Engineer: The target is molybdenum cofactor biosynthesis protein from Chloroflexota.

Target sequence: MKIMKNNKNLYYSIITSSDRCAAGDMHDKSGELIEKIMKSSKFSLHSRVILPDEFSLLENQLIEFFDDERISLILTTGGTGLSKRDVIPEVTEKLIERKIPGISEIMRIESYKNNKMSILSRSVSGVKNNTLIINLPGSPNAIQENLNILISSIEHAVEIIMDSHTGNHPQ

Starting minibinder: DEYEALLRRLRAILERLLAYLRRRYGVIFFFPDDLDDEEDVIAAFRRIVRVFRNDDSAPFARLVREFRAVAREARRARRRRR

The two are predicted to dock like this:
């Protein structure tokens, strides 16, 4: 199936930020799980990328996704912890125009029920152009929990963003 | 025919770019759909080059130059097939 087969479909992209996955030392279970869960959503996958924890590469890749008018949603996994190499929140904050703190807040609160270390997550969510970005946690269990909670809200948020950007003009 | 040979060359250069980037940076790209025509391959190549625009190595520069030359020929050959 071609990437551009149906221009009216909603598209999303996945970035995994992980030195170990990029080096081939770890399988990207989290990125694969996101793709699997999202098959039940309104979104079709545009592309998935594994990148090392390098600020400039992550920034450049996010800019390309934000500049692609077909991509309405970017999901990141990894890079939200306390390591000096965990830079996804800072890259995200640099690029977004509007923050949506409630998405990140509910993810931390709900994940805390099963893992108290969830309060250490530096996850960010926001909007640039027509595109919603959400920093998901790195672990497969947390991804499953968070996407189960969020998918309907993500779909609705993208609809609002798309209507606002197109002007929602009467015909 | 000429166009199909050029398209195969574009795909081969893209694969070489991806292999270079994997060795140099560890980057892995997954595309869910095949890149069927020269426009698909060119768009993918250009996006990737913009992500790695700070790479000043000779191998990267050679891949970009080779791709651009073949892309120009492929677009001309496409127009001739009409």
């Amino acid at each position: 199936m071609k990437i551009m087969k149906n221009n009216k479909n909603l598209y999303y992209s996945i970035i995994t930020s992980s030195d170990r996955c990029a080096a081939g030392d770890m399988h990207d279970k989290s990125g694969e799980l996101i793709e699997k869960i999202m098959k039940s959503s309104k979104f079709s996958l545009h592309s998935r990328v594994i990148l090392p924890d390098e600020f400039s590469l992550l920034e450049n890749q996010l800019i390309e996704f934000f500049d692609d008018e077909r991509i309405s949603l970017i999901l990141t996994t990894g890079g939200t912890g306390l390591s000096k190499r965990d830079v996804i929140p800072e890259v995200t904050e640099k690029l977004i125009e509007r923050k949506i703190p409630g998405i990140s807040e509910i993810m931390r609160i709900e994940s805390y029920k099963n893992n108290k270390m969830s309060i250490l997550s530096r996850s960010v969510s926001g909007v640039k152009n027509n595109t919603l970005i959400i920093n998901l946690p790195g672990s497969p269990n947390a991804i499953q929990e968070n996407l189960n909670i969020l998918i309907s809200s993500i779909e609705h948020a993208v609809e609002i963003i798309m209507d606002s950007h197109t002007g929602n003009h009467p015909q | 025919d000429e166009y199909e040979a050029l398209l195969r060359r574009l795909r081969a250069i893209l694969e070489r770019l991806l292999a270079y980037l994997r060795r140099r940076y560890g980057v892995i790209f997954f595309f869910p759909d095949d890149l069927d025509d020269e426009e698909d391959v060119i768009a993918a190549f250009r996006r990737i080059v913009r992500v790695f625009r700070n790479d000043d190595s000779a191998p990267f520069a050679r891949l970009v130059r080779e791709f651009r030359a073949v892309a120009r020929e492929a677009r001309r050959a496409r127009r001739r097939r009409r």

Analyst: Every structure and change in binding here is predicted, not measured.

Engineer: Would I28T/D33N in the binder tighten or loosen its grip?

Analyst: Tighten it, by prediction, making this mutant the current lead. Like isoleucine, T28 rests against target I50 and shares a backbone hydrogen bond with it. Loop residue N33 grazes target L45, where aspartate had no stable contact. Such small differences don't explain the gain.

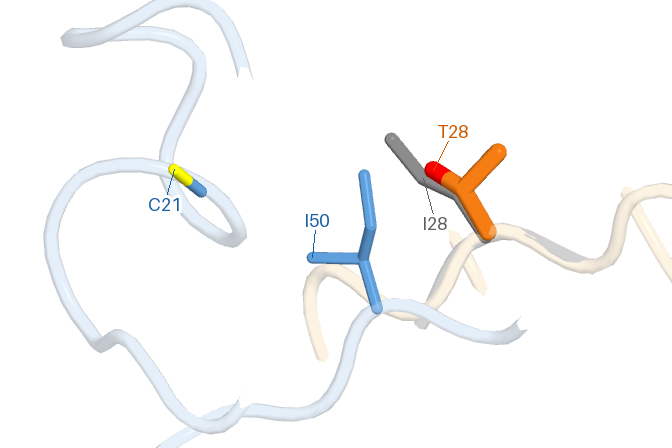
I28T beside target C21 and I50, with the old side chain gray, the new one orange and target residues blue. Dashes in these pictures mark polar contacts in a single prediction; the text follows the consensus of the predictions, so the two can differ.

Engineer: What is the expected binding outcome of F31Y/F52L?

Analyst: Probably diminished binding. Y31 lies against target S47 as phenylalanine did, but L52, on the binder's second helix, loses target L57. The smaller leucine may leave that hydrophobic spot uncovered.

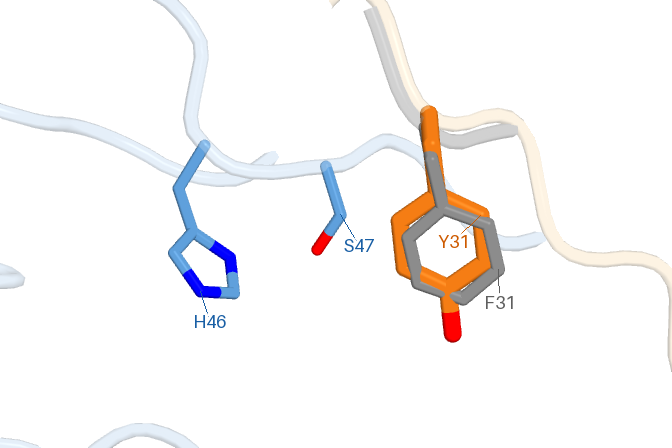
F31Y beside target H46 and S47.

Engineer: What happens to affinity with V51T/R53Q?

Analyst: Predicted affinity falls. On the second helix, T51 keeps target N60 and Q61 but loses E64, while Q53, in the following loop, gives up arginine's hydrogen bond to target N60. Either loss could matter.

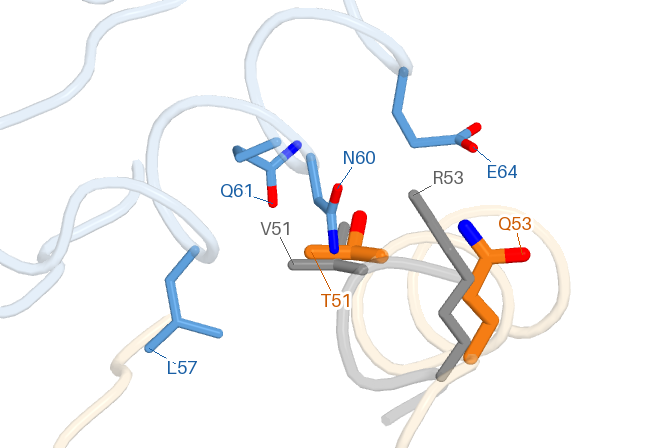
V51T/R53Q near target L57, N60, Q61 and E64.

Engineer: Would G26R/R47N tighten or loosen the grip?

Analyst: Tighten it, in the model, so both mutations join the lead. Loop residue R26 settles against target A22, which glycine only brushed. On the second helix, N47 meets target E64 and removes a positive charge near target R70. Added contact and reduced repulsion may both help, although binder R53 loses its hydrogen bond.

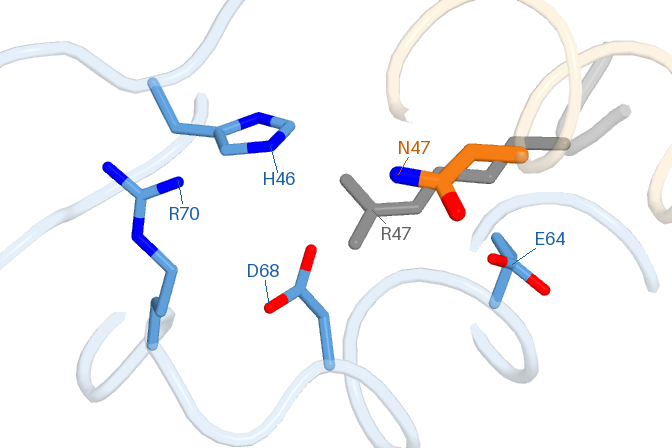
R47N among target H46, E64, D68 and R70.

Engineer: What outcome is expected from F29K/V51F?

Analyst: Probably greatly diminished binding, with no reliable bound arrangement. F29, on the binder's strand, covered target V49, and V51 nestled against target N60, Q61 and E64. Lysine may suit the hydrophobic contact poorly, and phenylalanine may crowd the target helix.

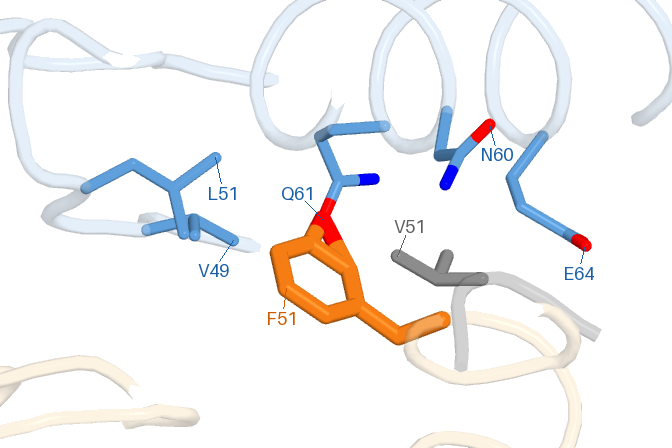
V51F near target V49, L51, N60, Q61 and E64.

Engineer: How does affinity respond to F31R/R53L?

Analyst: It falls sharply in the prediction. The loop's F31 ring lay against target S47, whereas arginine only skims H46 and S47. Binder position 53 remains marginal at target N60, and binder V51 loses target E64. Losing the ring is a plausible cause, though not isolated.

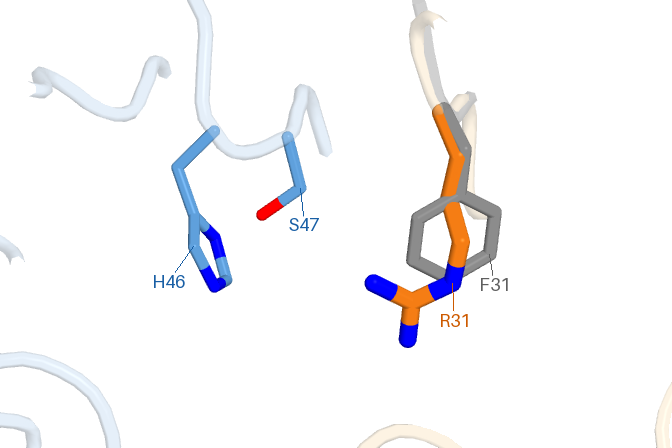
F31R beside target H46 and S47.

Engineer: Would A12R/N47I strengthen or weaken the hold?

Analyst: Weaken it, as modelled. Position 12, on the first helix, has no lasting target contact either way. I47 only brushes target H46, Q61 and E64, where asparagine sat firmly against E64. This polar patch may suit a hydrophobic side chain poorly.

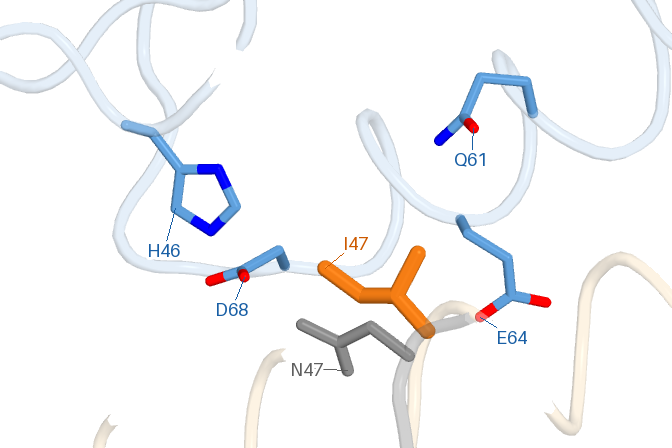
N47I among target H46, Q61, E64 and D68.

Engineer: What should T28W/F30W do to binding?

Analyst: It is predicted to diminish. Both strand positions keep their backbone bonds to target I50 and R48. W28 even adds packing against target A22 and I50 and a hydrogen bond to A22's backbone. Binder N47 loses target E64, but the contacts don't clearly explain the decline.

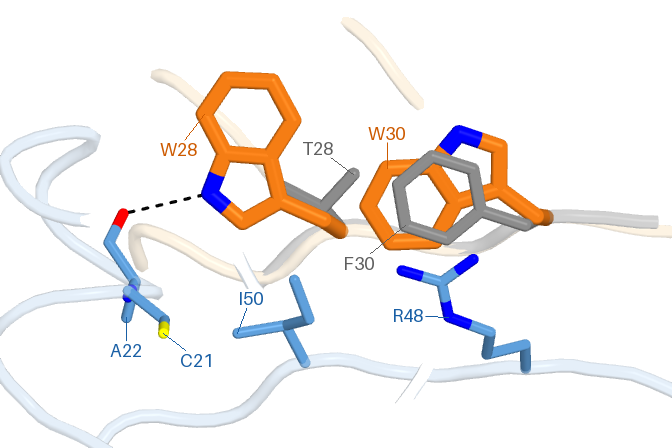
T28W/F30W near target C21, A22, R48 and I50.

Engineer: What happens to affinity with R50Q/V51I/R53E?

Analyst: Computed affinity falls steeply. Q50 forfeits arginine's salt bridge to target E64, I51 keeps valine's contacts, and E53 loses a faint touch on target N60. Removing two positive charges and adding a negative one near an acidic target helix plausibly hurts.

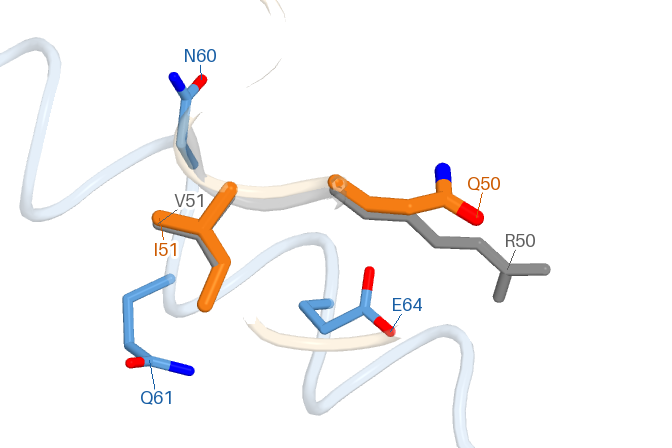
R50Q/V51I facing target N60, Q61 and E64.

Engineer: Would F30R/F31Y/R53V tighten or loosen the grip?

Analyst: Loosen it greatly, by prediction, and the binder shifts. R30 keeps its backbone bond to target R48 but loses the ring's packing against R48 and I50, and brings like charges together, which may repel. Y31 contacts target H46 as well as S47, while V53 drops away from target N60.

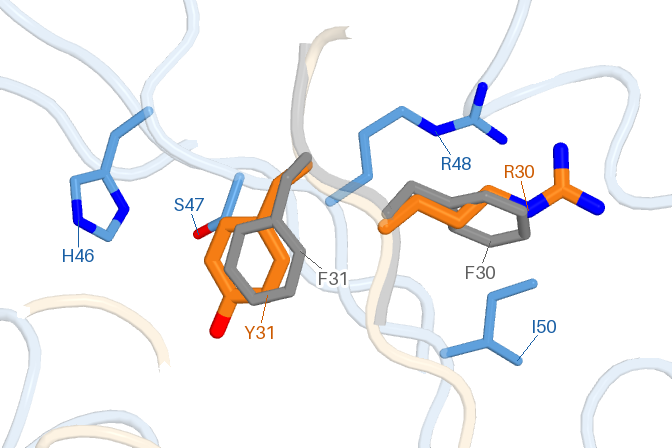
F30R/F31Y beside target H46, S47, R48 and I50.

Engineer: What is the expected outcome of P32M/N47H/F52L?

Analyst: Probably unchanged binding, so the lead stays. M32 keeps target L45 and forms a backbone hydrogen bond with H46, while H47 hydrogen-bonds to target Q61. However, L52 nearly loses target L57, and binder F31 leaves target S47. Gains and losses may cancel.

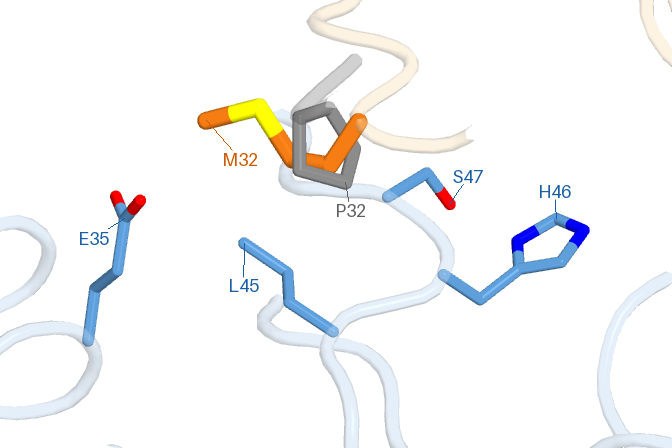
P32M near target E35, L45, H46 and S47.

Engineer: Where does affinity go with F29K/P32Y?

Analyst: Far down, in the model. K29 moves from target V49 to I50, and Y32 from target L45 and H46 to S47. The binder's strand slips out of register, losing its original backbone bonds to target R48 and I50. F29 and P32 may help set that alignment.

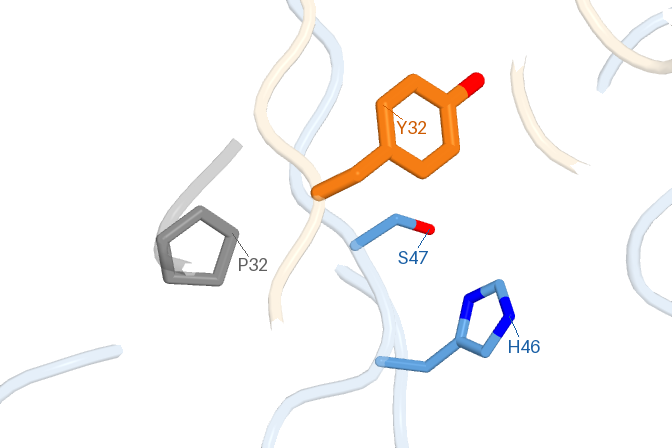
P32Y beside target H46 and S47, with the old binder laid onto the new pose.

Engineer: Would F31L/V51L strengthen or weaken the hold?

Analyst: The predicted hold is much weaker. L31 leaves target S47, and L51 stays against the target helix but loses its backbone hydrogen bond to target N60. The binder shifts, and its P32 leaves target L45 and H46. Shape seems to matter here beyond hydrophobicity.

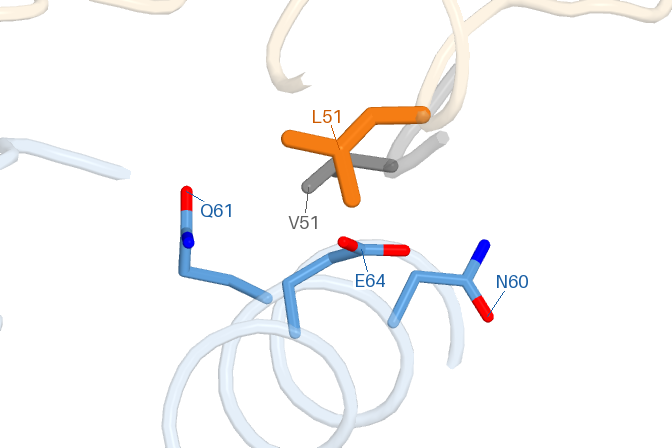
V51L facing target N60, Q61 and E64.

Engineer: What binding outcome is expected for F29P/P32D?

Analyst: Probably much poorer binding, and no dependable pose emerges. Proline removes the ring covering target V49 and tends to distort strands. Aspartate puts a charge where binder P32 met target L45 and H46. Either could disrupt the pairing.

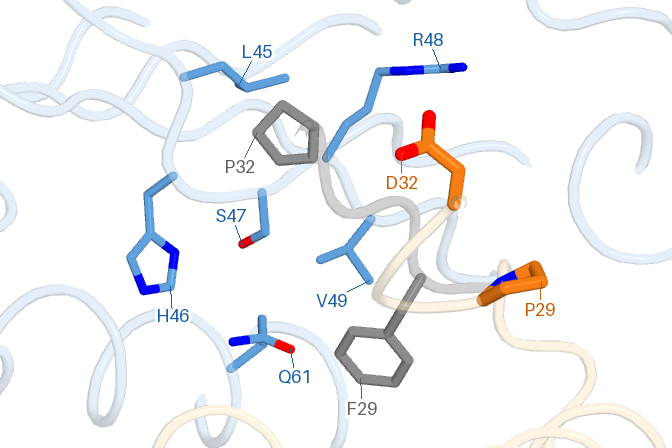
F29P/P32D laid onto the earlier design's pose, near target L45 through V49 and Q61.

Engineer: What happens to affinity with N47R/R50Y?

Analyst: Predicted affinity falls. R47 contacts target H46 and E64 but restores the positive charge near target R70. Y50 lies against target I63 and E64 without arginine's salt bridge. Poorer electrostatics may outweigh the added packing.

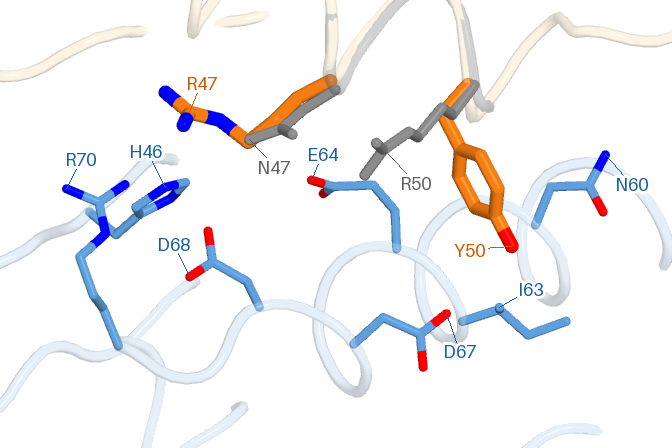
N47R/R50Y near target H46, I63, E64, D68 and R70.

Engineer: Would F29Y/F30H/A58P tighten or loosen the grip?

Analyst: Tighten it, by prediction, and this mutant becomes the current lead. Y29 keeps target V49 while gaining packing and a hydrogen bond with Q61. H30 retains its backbone bond and contact with target R48 but releases I50, which binder T28 now covers. Position 58, on the third helix, stays off the interface. The tyrosine hydroxyl is a plausible contributor, but no mutant isolates it.

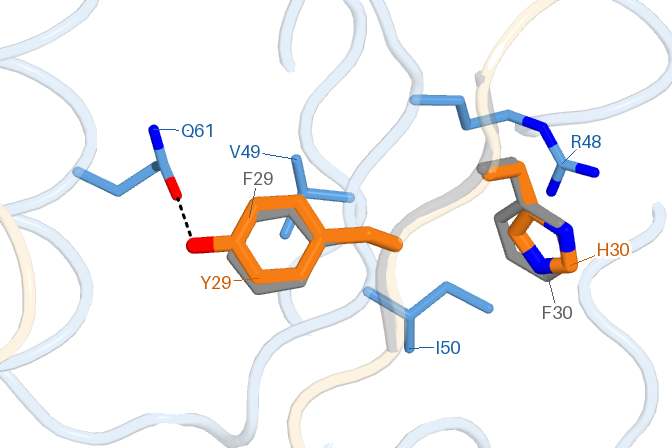
F29Y/F30H beside target R48, V49, I50 and Q61.

Engineer: What is the expected outcome of R26Q/V51N?

Analyst: Probably diminished binding. Q26 keeps target A22 and adds P52. N51 hydrogen-bonds to target Q61 but loses valine's packing there and the backbone bond to target N60. A new polar bond apparently doesn't replace valine's fit.

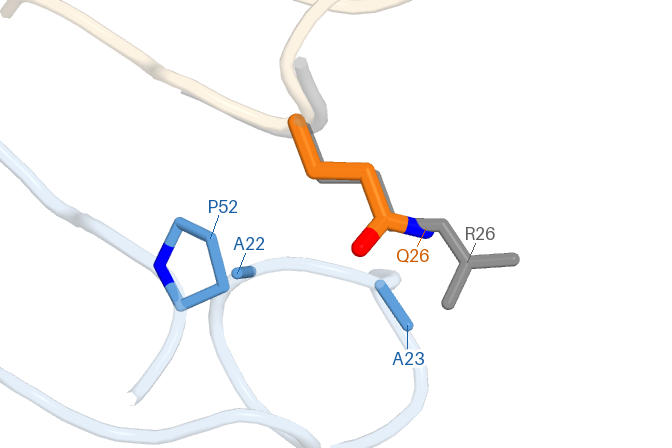
R26Q near target A22, A23 and P52.

Engineer: Which design is best overall?

Analyst: The current lead, carrying G26R/I28T/F29Y/F30H/D33N/R47N/A58P. Its predicted binding is far better than the starting design's, with a confidently modelled interface.

Final sequence: DEYEALLRRLRAILERLLAYLRRRYRVTYHFPNDLDDEEDVIAAFRNIVRVFRNDDSPPFARLVREFRAVAREARRARRRRR

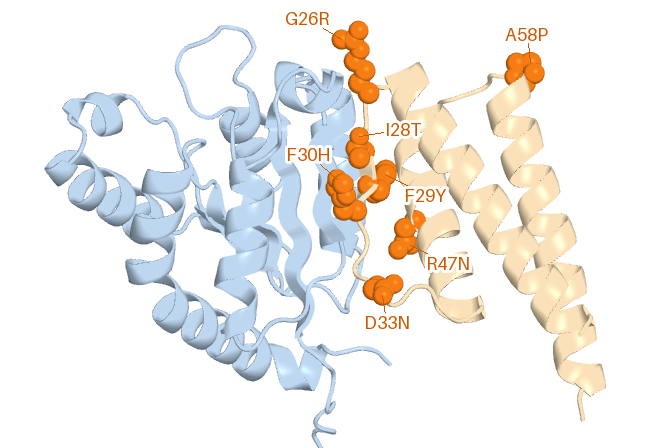
The final complex, with the target pale blue, the binder pale orange and side chains that differ from the start as orange spheres.

Engineer: What does this target want from a binder?

Analyst: The predictions favor a strand paired through binder positions 28 and 30 with target I50 and R48, plus a helix against target L57, N60, Q61 and E64. Since mutations came in groups, individual preferences are inferences.

Along the strand and its loops, they favor arginine at 26 against target A22, threonine at 28, tyrosine at 29 spanning target V49 and Q61, and histidine or phenylalanine at 30. Phenylalanine at 31 covers target S47, and proline, or perhaps methionine, at 32 meets target L45.

On the helix, they favor a neutral polar residue at 47, arginine at 50 for target E64, compact valine at 51, and phenylalanine at 52, which joins binder Y25 against target L57. Every mutant replacing V51 fares worse.

They argue against positive charge beside target R48 or R70, lysine or proline at 29, paired tryptophans on the strand, and losing the ring at 31.